An aspartate on a loop of the target, a CENP-V/GFA domain-containing protein from Gammaproteobacteria, lay where two helices of a 77-residue minibinder met its surface. All structures and outcomes described here were computed, and none was measured.

Target sequence: MEHEIQGSCLCGKVKCAVKGPFTRFYQCHCDRCQKKTGSAFASLIFTTPDKIRWVSGENNIKRFDLPKAVRFSNVFCTDCGSQVPYLSRDGSMLCIPAGFLDGDPKIVPQANIFWEEKFPWYEAGQDAVKYQQYPE

Starting binder sequence: YLQRIIELAREVAREGDKEDVQYFGFMLEMFVIGLENTIREKGTLSRSDFEETFNRFVNSAQIKIEEIKKAKAMRAQ

This is the structural model for those sequences.
Amino acid sequence: MEHEIQGSCLCGKVKCAVKGPFTRFYQCHCDRCQKKTGSAFASLIFTTPDKIRWVSGENNIKRFDLPKAVRFSNVFCTDCGSQVPYLSRDGSMLCIPAGFLDGDPKIVPQANIFWEEKFPWYEAGQDAVKYQQYPE
Amino acid sequence: YLQRIIELAREVAREGDKEDVQYFGFMLEMFVIGLENTIREKGTLSRSDFEETFNRFVNSAQIKIEEIKKAKAMRAQ
């Protein structure tokens, strides 16, 4: 039997259960994903729309659809700003920010997409020294 | 079924840009995943199950095409 995995926003108001197995996990480096995350990329799991159950806090969500971009949505908790799962505007897919999940989705990123738009500093950062906590 | 997909793809190509065409390809992947989910859950794929999933894909593609047209019209204003 497929196991449900829990997900929550930072403040805990938005909670979902999502059902695997997951088969599509991408790191998207496009400009829009850079801006919505404030990071080099968005970690996104894509599956069919039927795989989510809203446990609580569905009313605590704001959705911004960029008016002139047909594929971009920024959906987040209104209290803490954490990105949360959303259905594409056309209803074809469920998009799950991987950081929303509280457990192991049992899939790893399969590809970096929109790689031509990546920040020039991203790859160098992958080689940077690793500290357990704040640097010394 | 194939002819319908080709017609939708042609309309996306006519109305949208390269990114919209690539996205349509991703919508096709979601359709295939939907079929795979049915096989996983039921062990088989009946004609009615296939048609239900196909019709959801067609509806989503039509919604996307309308979004593309609206975005195009907004840029023209």

Binder helix 2 ran across target strand residues Arg24, Tyr26, Phe46, Thr47 and Met93, while helix 3 lay against the loops bearing Val70 and that aspartate, Asp90. Each mutant was made from, and compared with, the best binder up to that point, termed the working design.

Y23T replaced a helix 2 tyrosine that rested against target Arg71, Asp90 and Met93 and hydrogen-bonded to Asp90. With this mutation, the binder was predicted to bind far less strongly. No reliable complex was obtained. Threonine was probably too short to fill the ring's space or reach Asp90.

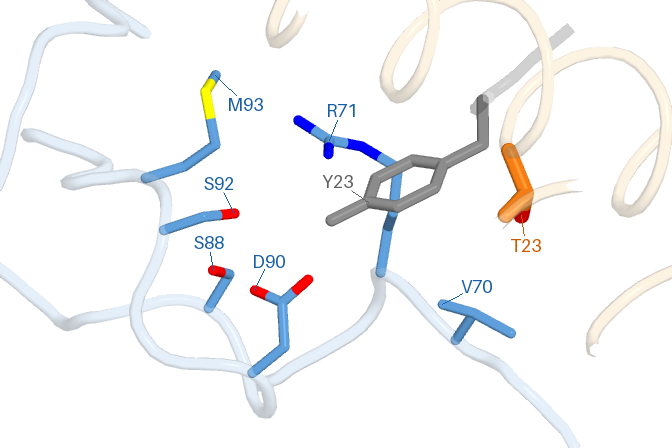
Y23T is shown with the old side chain in gray, the new one in orange and target residues, including Arg71, Asp90 and Met93, in blue. Here and below, any dashes link polar atoms that lie close in one sampled model; only those that persist from model to model count as bonds in the text.

M30Y altered a helix 2 methionine that touched target Thr47 and Met93. Set against the working design, the mutant was a much weaker predicted binder. Its placement was uncertain, perhaps because a rigid ring could not fit where flexible methionine had.

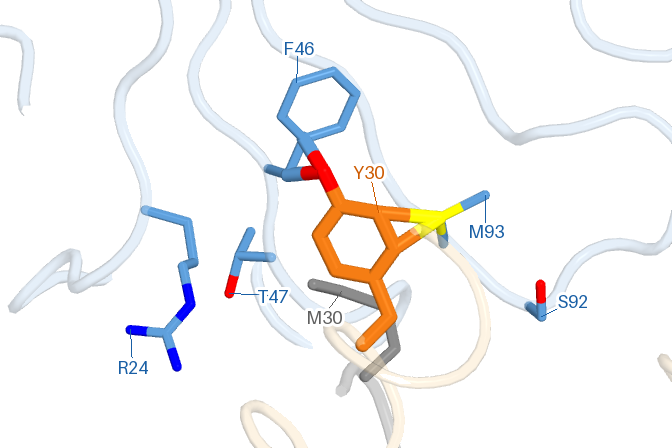
M30Y is shown with target Phe46, Thr47 and Met93.

S60N changed a helix 3 serine that contacted target Asp90 and Ser92 and hydrogen-bonded to the Asp90 backbone. Swapped into the working design, it severely impaired modelled binding. No dependable arrangement emerged, suggesting too little room for asparagine beside this loop.

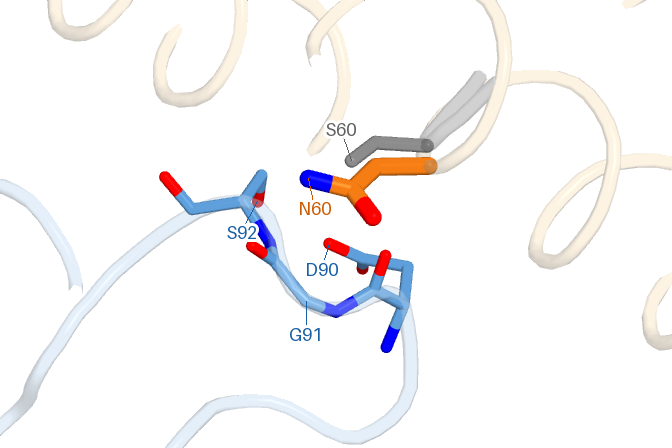
S60N is overlaid on the earlier pose beside target Asp90, Gly91 and Ser92.

E67N replaced a helix 3 glutamate that only grazed target Val70, Arg89 and Asp90. It was predicted to be an improvement and was carried forward. Asparagine brushed the same residues, and binder Met74 gained contact with target Pro67. Binder Lys64, however, lost its bonds to target Asp90 and the Val70 backbone and approached the like-charged Arg71. Removing a negative charge near Asp90 may have helped, but the contacts gave no clear explanation.

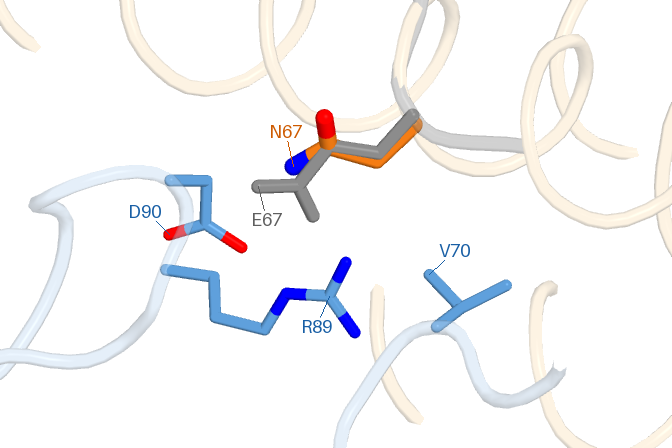
E67N is shown with target Val70, Arg89 and Asp90.

F26L, M30S and R75I were made together. On helix 2, Phe26 had lain against target Tyr26, Phe46 and Met93, and Met30 against Thr47 and Met93; on helix 3, Arg75 had hydrogen-bonded to the backbone of target Lys68. With the working design as the baseline, the set sharply lowered predicted affinity. The binder could not be placed reliably. Smaller side chains may have left the hydrophobic patch underfilled, although no mutation was isolated.

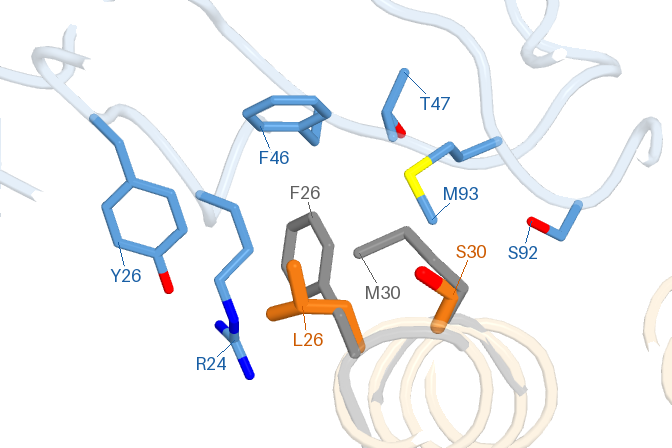
F26L and M30S are overlaid on the earlier pose beside target Tyr26, Phe46, Thr47 and Met93.

R40E reversed the charge of a helix 2 arginine that leaned on target Pro21. So altered, the binder was expected to bind far less strongly. Glu40 made no lasting contact, binder Glu41 lost its salt bridge to target Lys51, and binder Glu19 came near target Glu117. Lost packing and added negative charge were plausible causes.

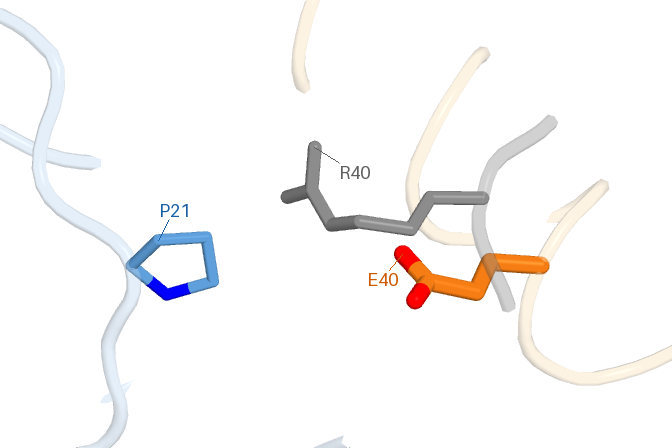
R40E is shown with target Pro21.

M74L exchanged the helix 3 methionine that touched target Pro67. Compared with the working design, this mutant was a stronger predicted binder, and the mutation was kept. Leucine made the same contact, so the contacts did not explain the gain; its lower flexibility may have made packing less costly.

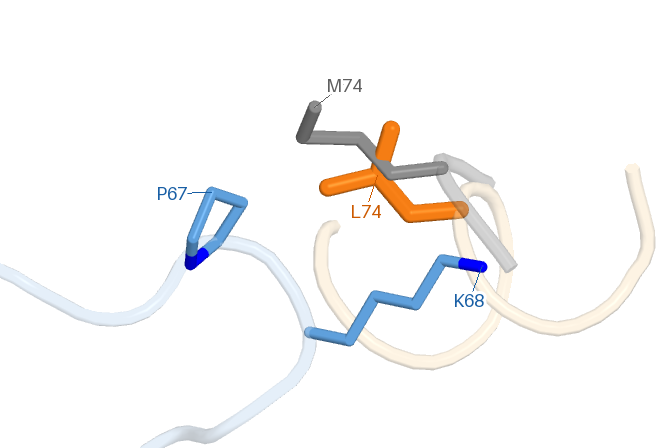
M74L is shown with target Pro67 and Lys68.

I33L altered a helix 2 isoleucine seated against target Arg24 and Thr48. In the working design, the change greatly impaired predicted binding. Leucine retained only Thr48, and binder Arg40 left target Pro21 and neared the like-charged Lys51. Because the two side chains are isomers, shape seemed to matter here.

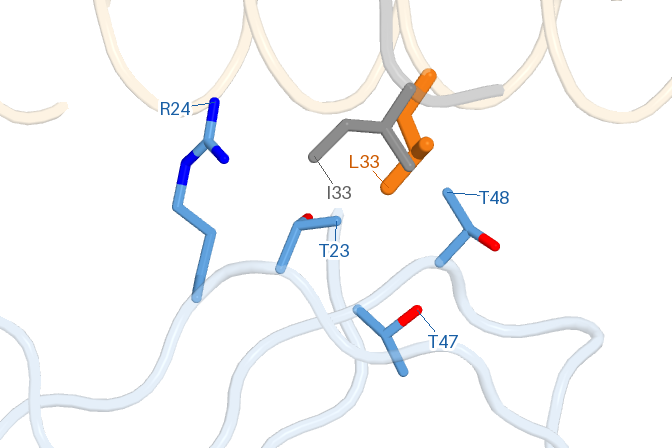
I33L is shown with target Arg24 and Thr48.

I33M, N37E and I39V were combined on helix 2, where Ile33 had touched target Arg24 and Thr48, Asn37 had hydrogen-bonded to Thr48, and Ile39 had made no consistent contact. The combination was computed to be a large setback. No trustworthy pose resulted, possibly because two contacts with Thr48 were disturbed at once.

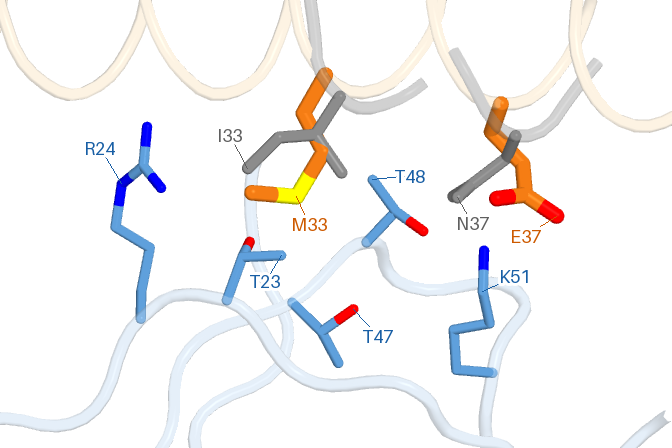
I33M and N37E are shown with target Arg24, Thr48 and Lys51.

I33Q put a polar amide in place of the same binder isoleucine beside target Arg24 and Thr48. Relative to the working design, it lowered predicted affinity steeply. The complex was poorly defined, and unbranched glutamine presumably could not reproduce isoleucine's compact packing.

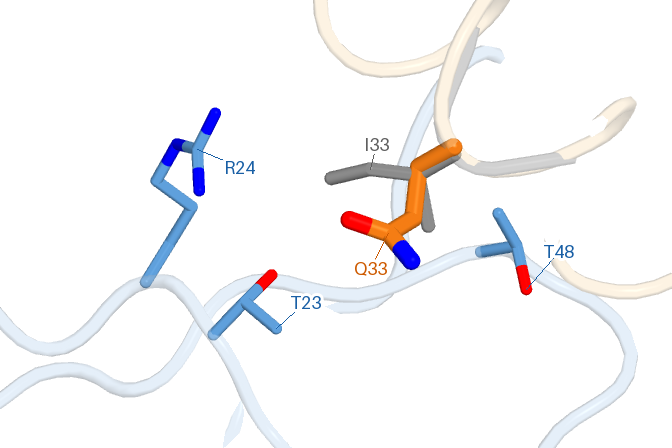
I33Q is overlaid on the earlier pose beside target Thr23, Arg24 and Thr48.

D20Y replaced a helix 2 aspartate that formed a salt bridge with target Arg71. With tyrosine there, the binder was predicted to bind much less strongly. It had no reliable placement, which could reflect the lost charge pair, the added bulk or both.

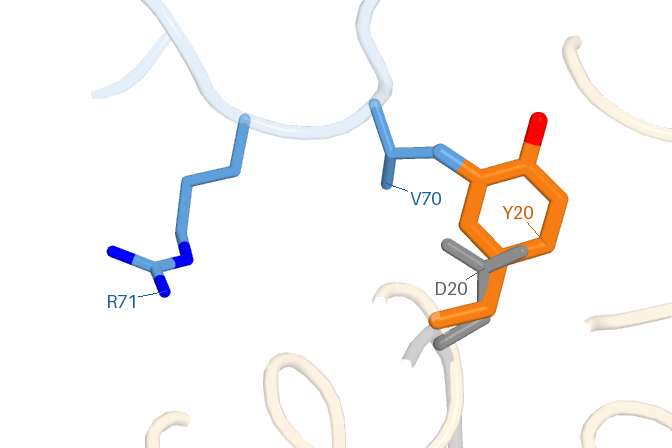
D20Y is shown with target Val70 and Arg71.

E29M, I33T and I63Y spanned both helices. Binder Glu29 had paired with target Arg24, binder Ile33 had touched Arg24 and Thr48, and binder Ile63 had rested on Asp90. Set against the working design, the mutant was a far weaker binder in the model. No clear pose emerged, and the loss of the Glu29 charge could not be separated from the packing changes.

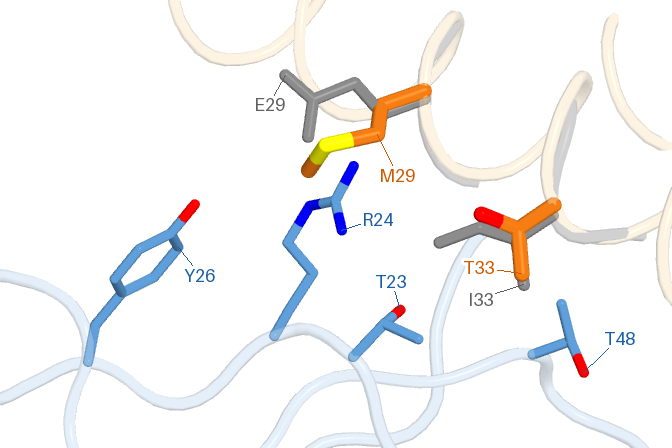
E29M and I33T are overlaid on the earlier pose beside target Arg24, Tyr26 and Thr48.

D17S, E19F and E29D changed three acidic binder residues. Loop residue Asp17 had skimmed target Arg71; Glu19 had paired with Arg71 and touched target Phe114, near Glu117; and Glu29 had paired with target Arg24. Introduced together, they severely impaired computed binding. The binding mode was uncertain, and weaker pairing with both arginines was one possible cause.

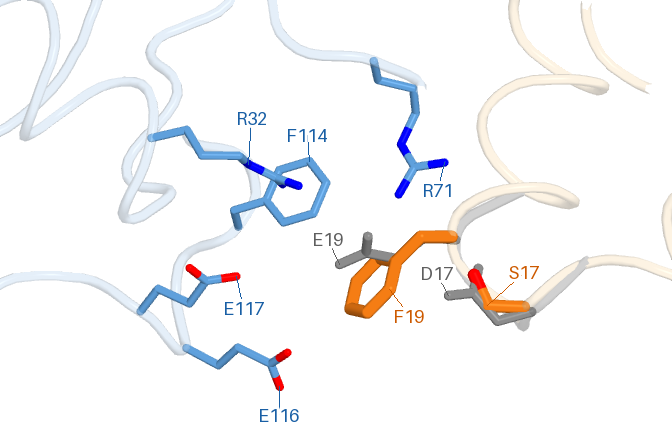
D17S and E19F are overlaid on the earlier pose beside target Arg71, Phe114 and Glu117.

R40Y, S60L and I63Y replaced the binder arginine on target Pro21 and the serine and isoleucine against target Asp90. The set was predicted to be a major setback. No dependable complex formed in the model. Crowding at the Asp90 loop would agree with S60N, although any of the three could have contributed.

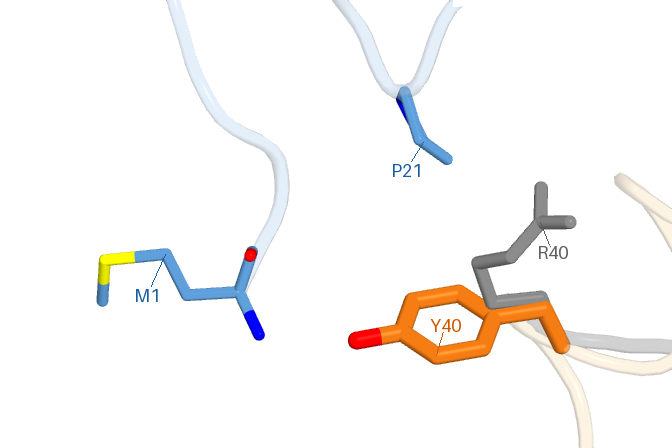
R40Y is overlaid on the earlier pose beside target Met1 and Pro21.

S60A, K64S and R75A all lay on helix 3. Ser60 and Arg75 had hydrogen-bonded to the target backbone at Asp90 and Lys68, respectively, and Lys64 had touched Asp90 close to target Arg71. With the working design as the baseline, the set raised predicted affinity and was retained. Ala60 and Ser64 still touched Asp90, and Ala60 also Ser92, but both backbone bonds were gone and Ala75 had no persistent contact. Binder Tyr23 gained a hydrogen bond to target Ser92, and binder Met30 reached target Phe46. Smaller side chains and less repulsion from Arg71 may have allowed closer seating, but no single mutation could be credited.

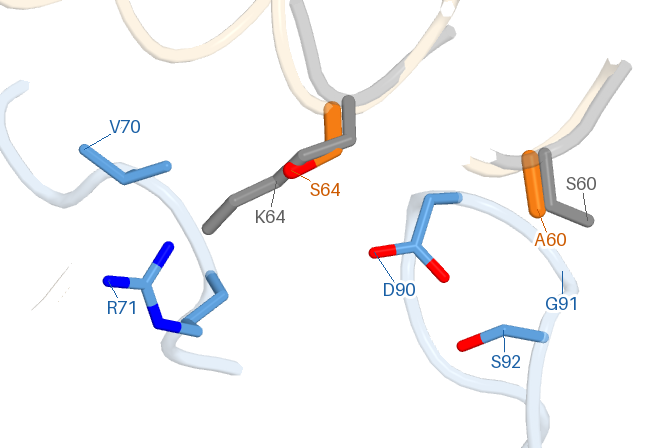
S60A and K64S are shown with target Arg71, Asp90 and Ser92.

D20W, A60K and A71E enlarged the binder aspartate paired with target Arg71, the alanine against Asp90 and Ser92, and a helix 3 alanine against Val70. With these mutations, the binder was expected to bind far less strongly. It could not be positioned reliably. A lost salt bridge and crowding at position 60 would fit D20Y and S60N, while the effect of A71E remained unknown.

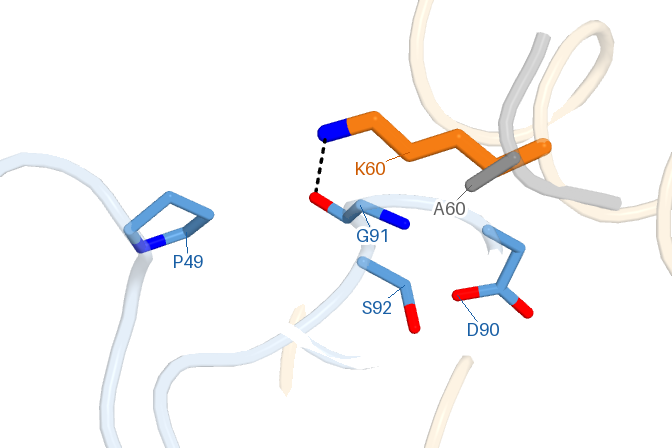
A60K is shown with target Asp90, Gly91 and Ser92.

The best design overall carried S60A, K64S, E67N, M74L and R75A. It was predicted to bind far better than the starting design, with a confidently modelled interface.

Final binder sequence: YLQRIIELAREVAREGDKEDVQYFGFMLEMFVIGLENTIREKGTLSRSDFEETFNRFVNAAQISIENIKKAKALAAQ

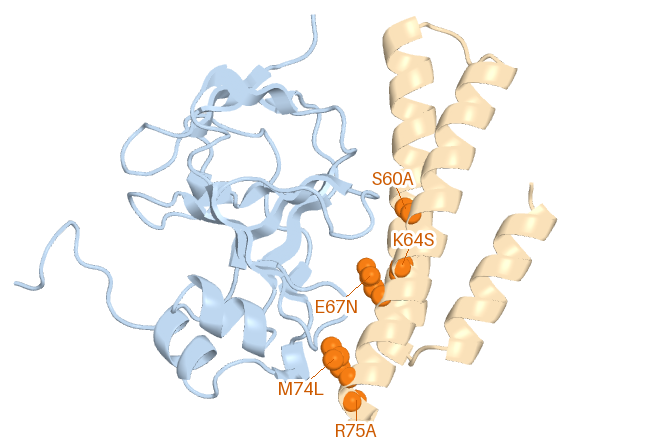
The final complex is shown with the target in pale blue, the binder in pale orange and side chains that differ from the start as orange spheres.

The predictions favored a binder whose helix 2 carried the interface: Tyr23 hydrogen-bonding to target Asp90 and Ser92, Phe26 and Met30 covering the hydrophobic patch around target Phe46 and Met93, and Ile33 and Asn37 meeting target Thr48. Around this core, they favored acidic residues at binder positions 19, 20 and 29 facing target Arg71 and Arg24, and arginine at 40 against target Pro21, although positions 19, 26, 29 and 37 were varied only in combination. On helix 3, they favored a small residue at 60, neutral asparagine at 67, leucine at 74 and, as part of a set, short uncharged side chains at 64 and 75. They disfavored bulk against the target's Asp90 loop and, on the binder, a shortened side chain at 23, an aromatic ring at 20 or 30, a negative charge at 40 and every tested replacement of Ile33.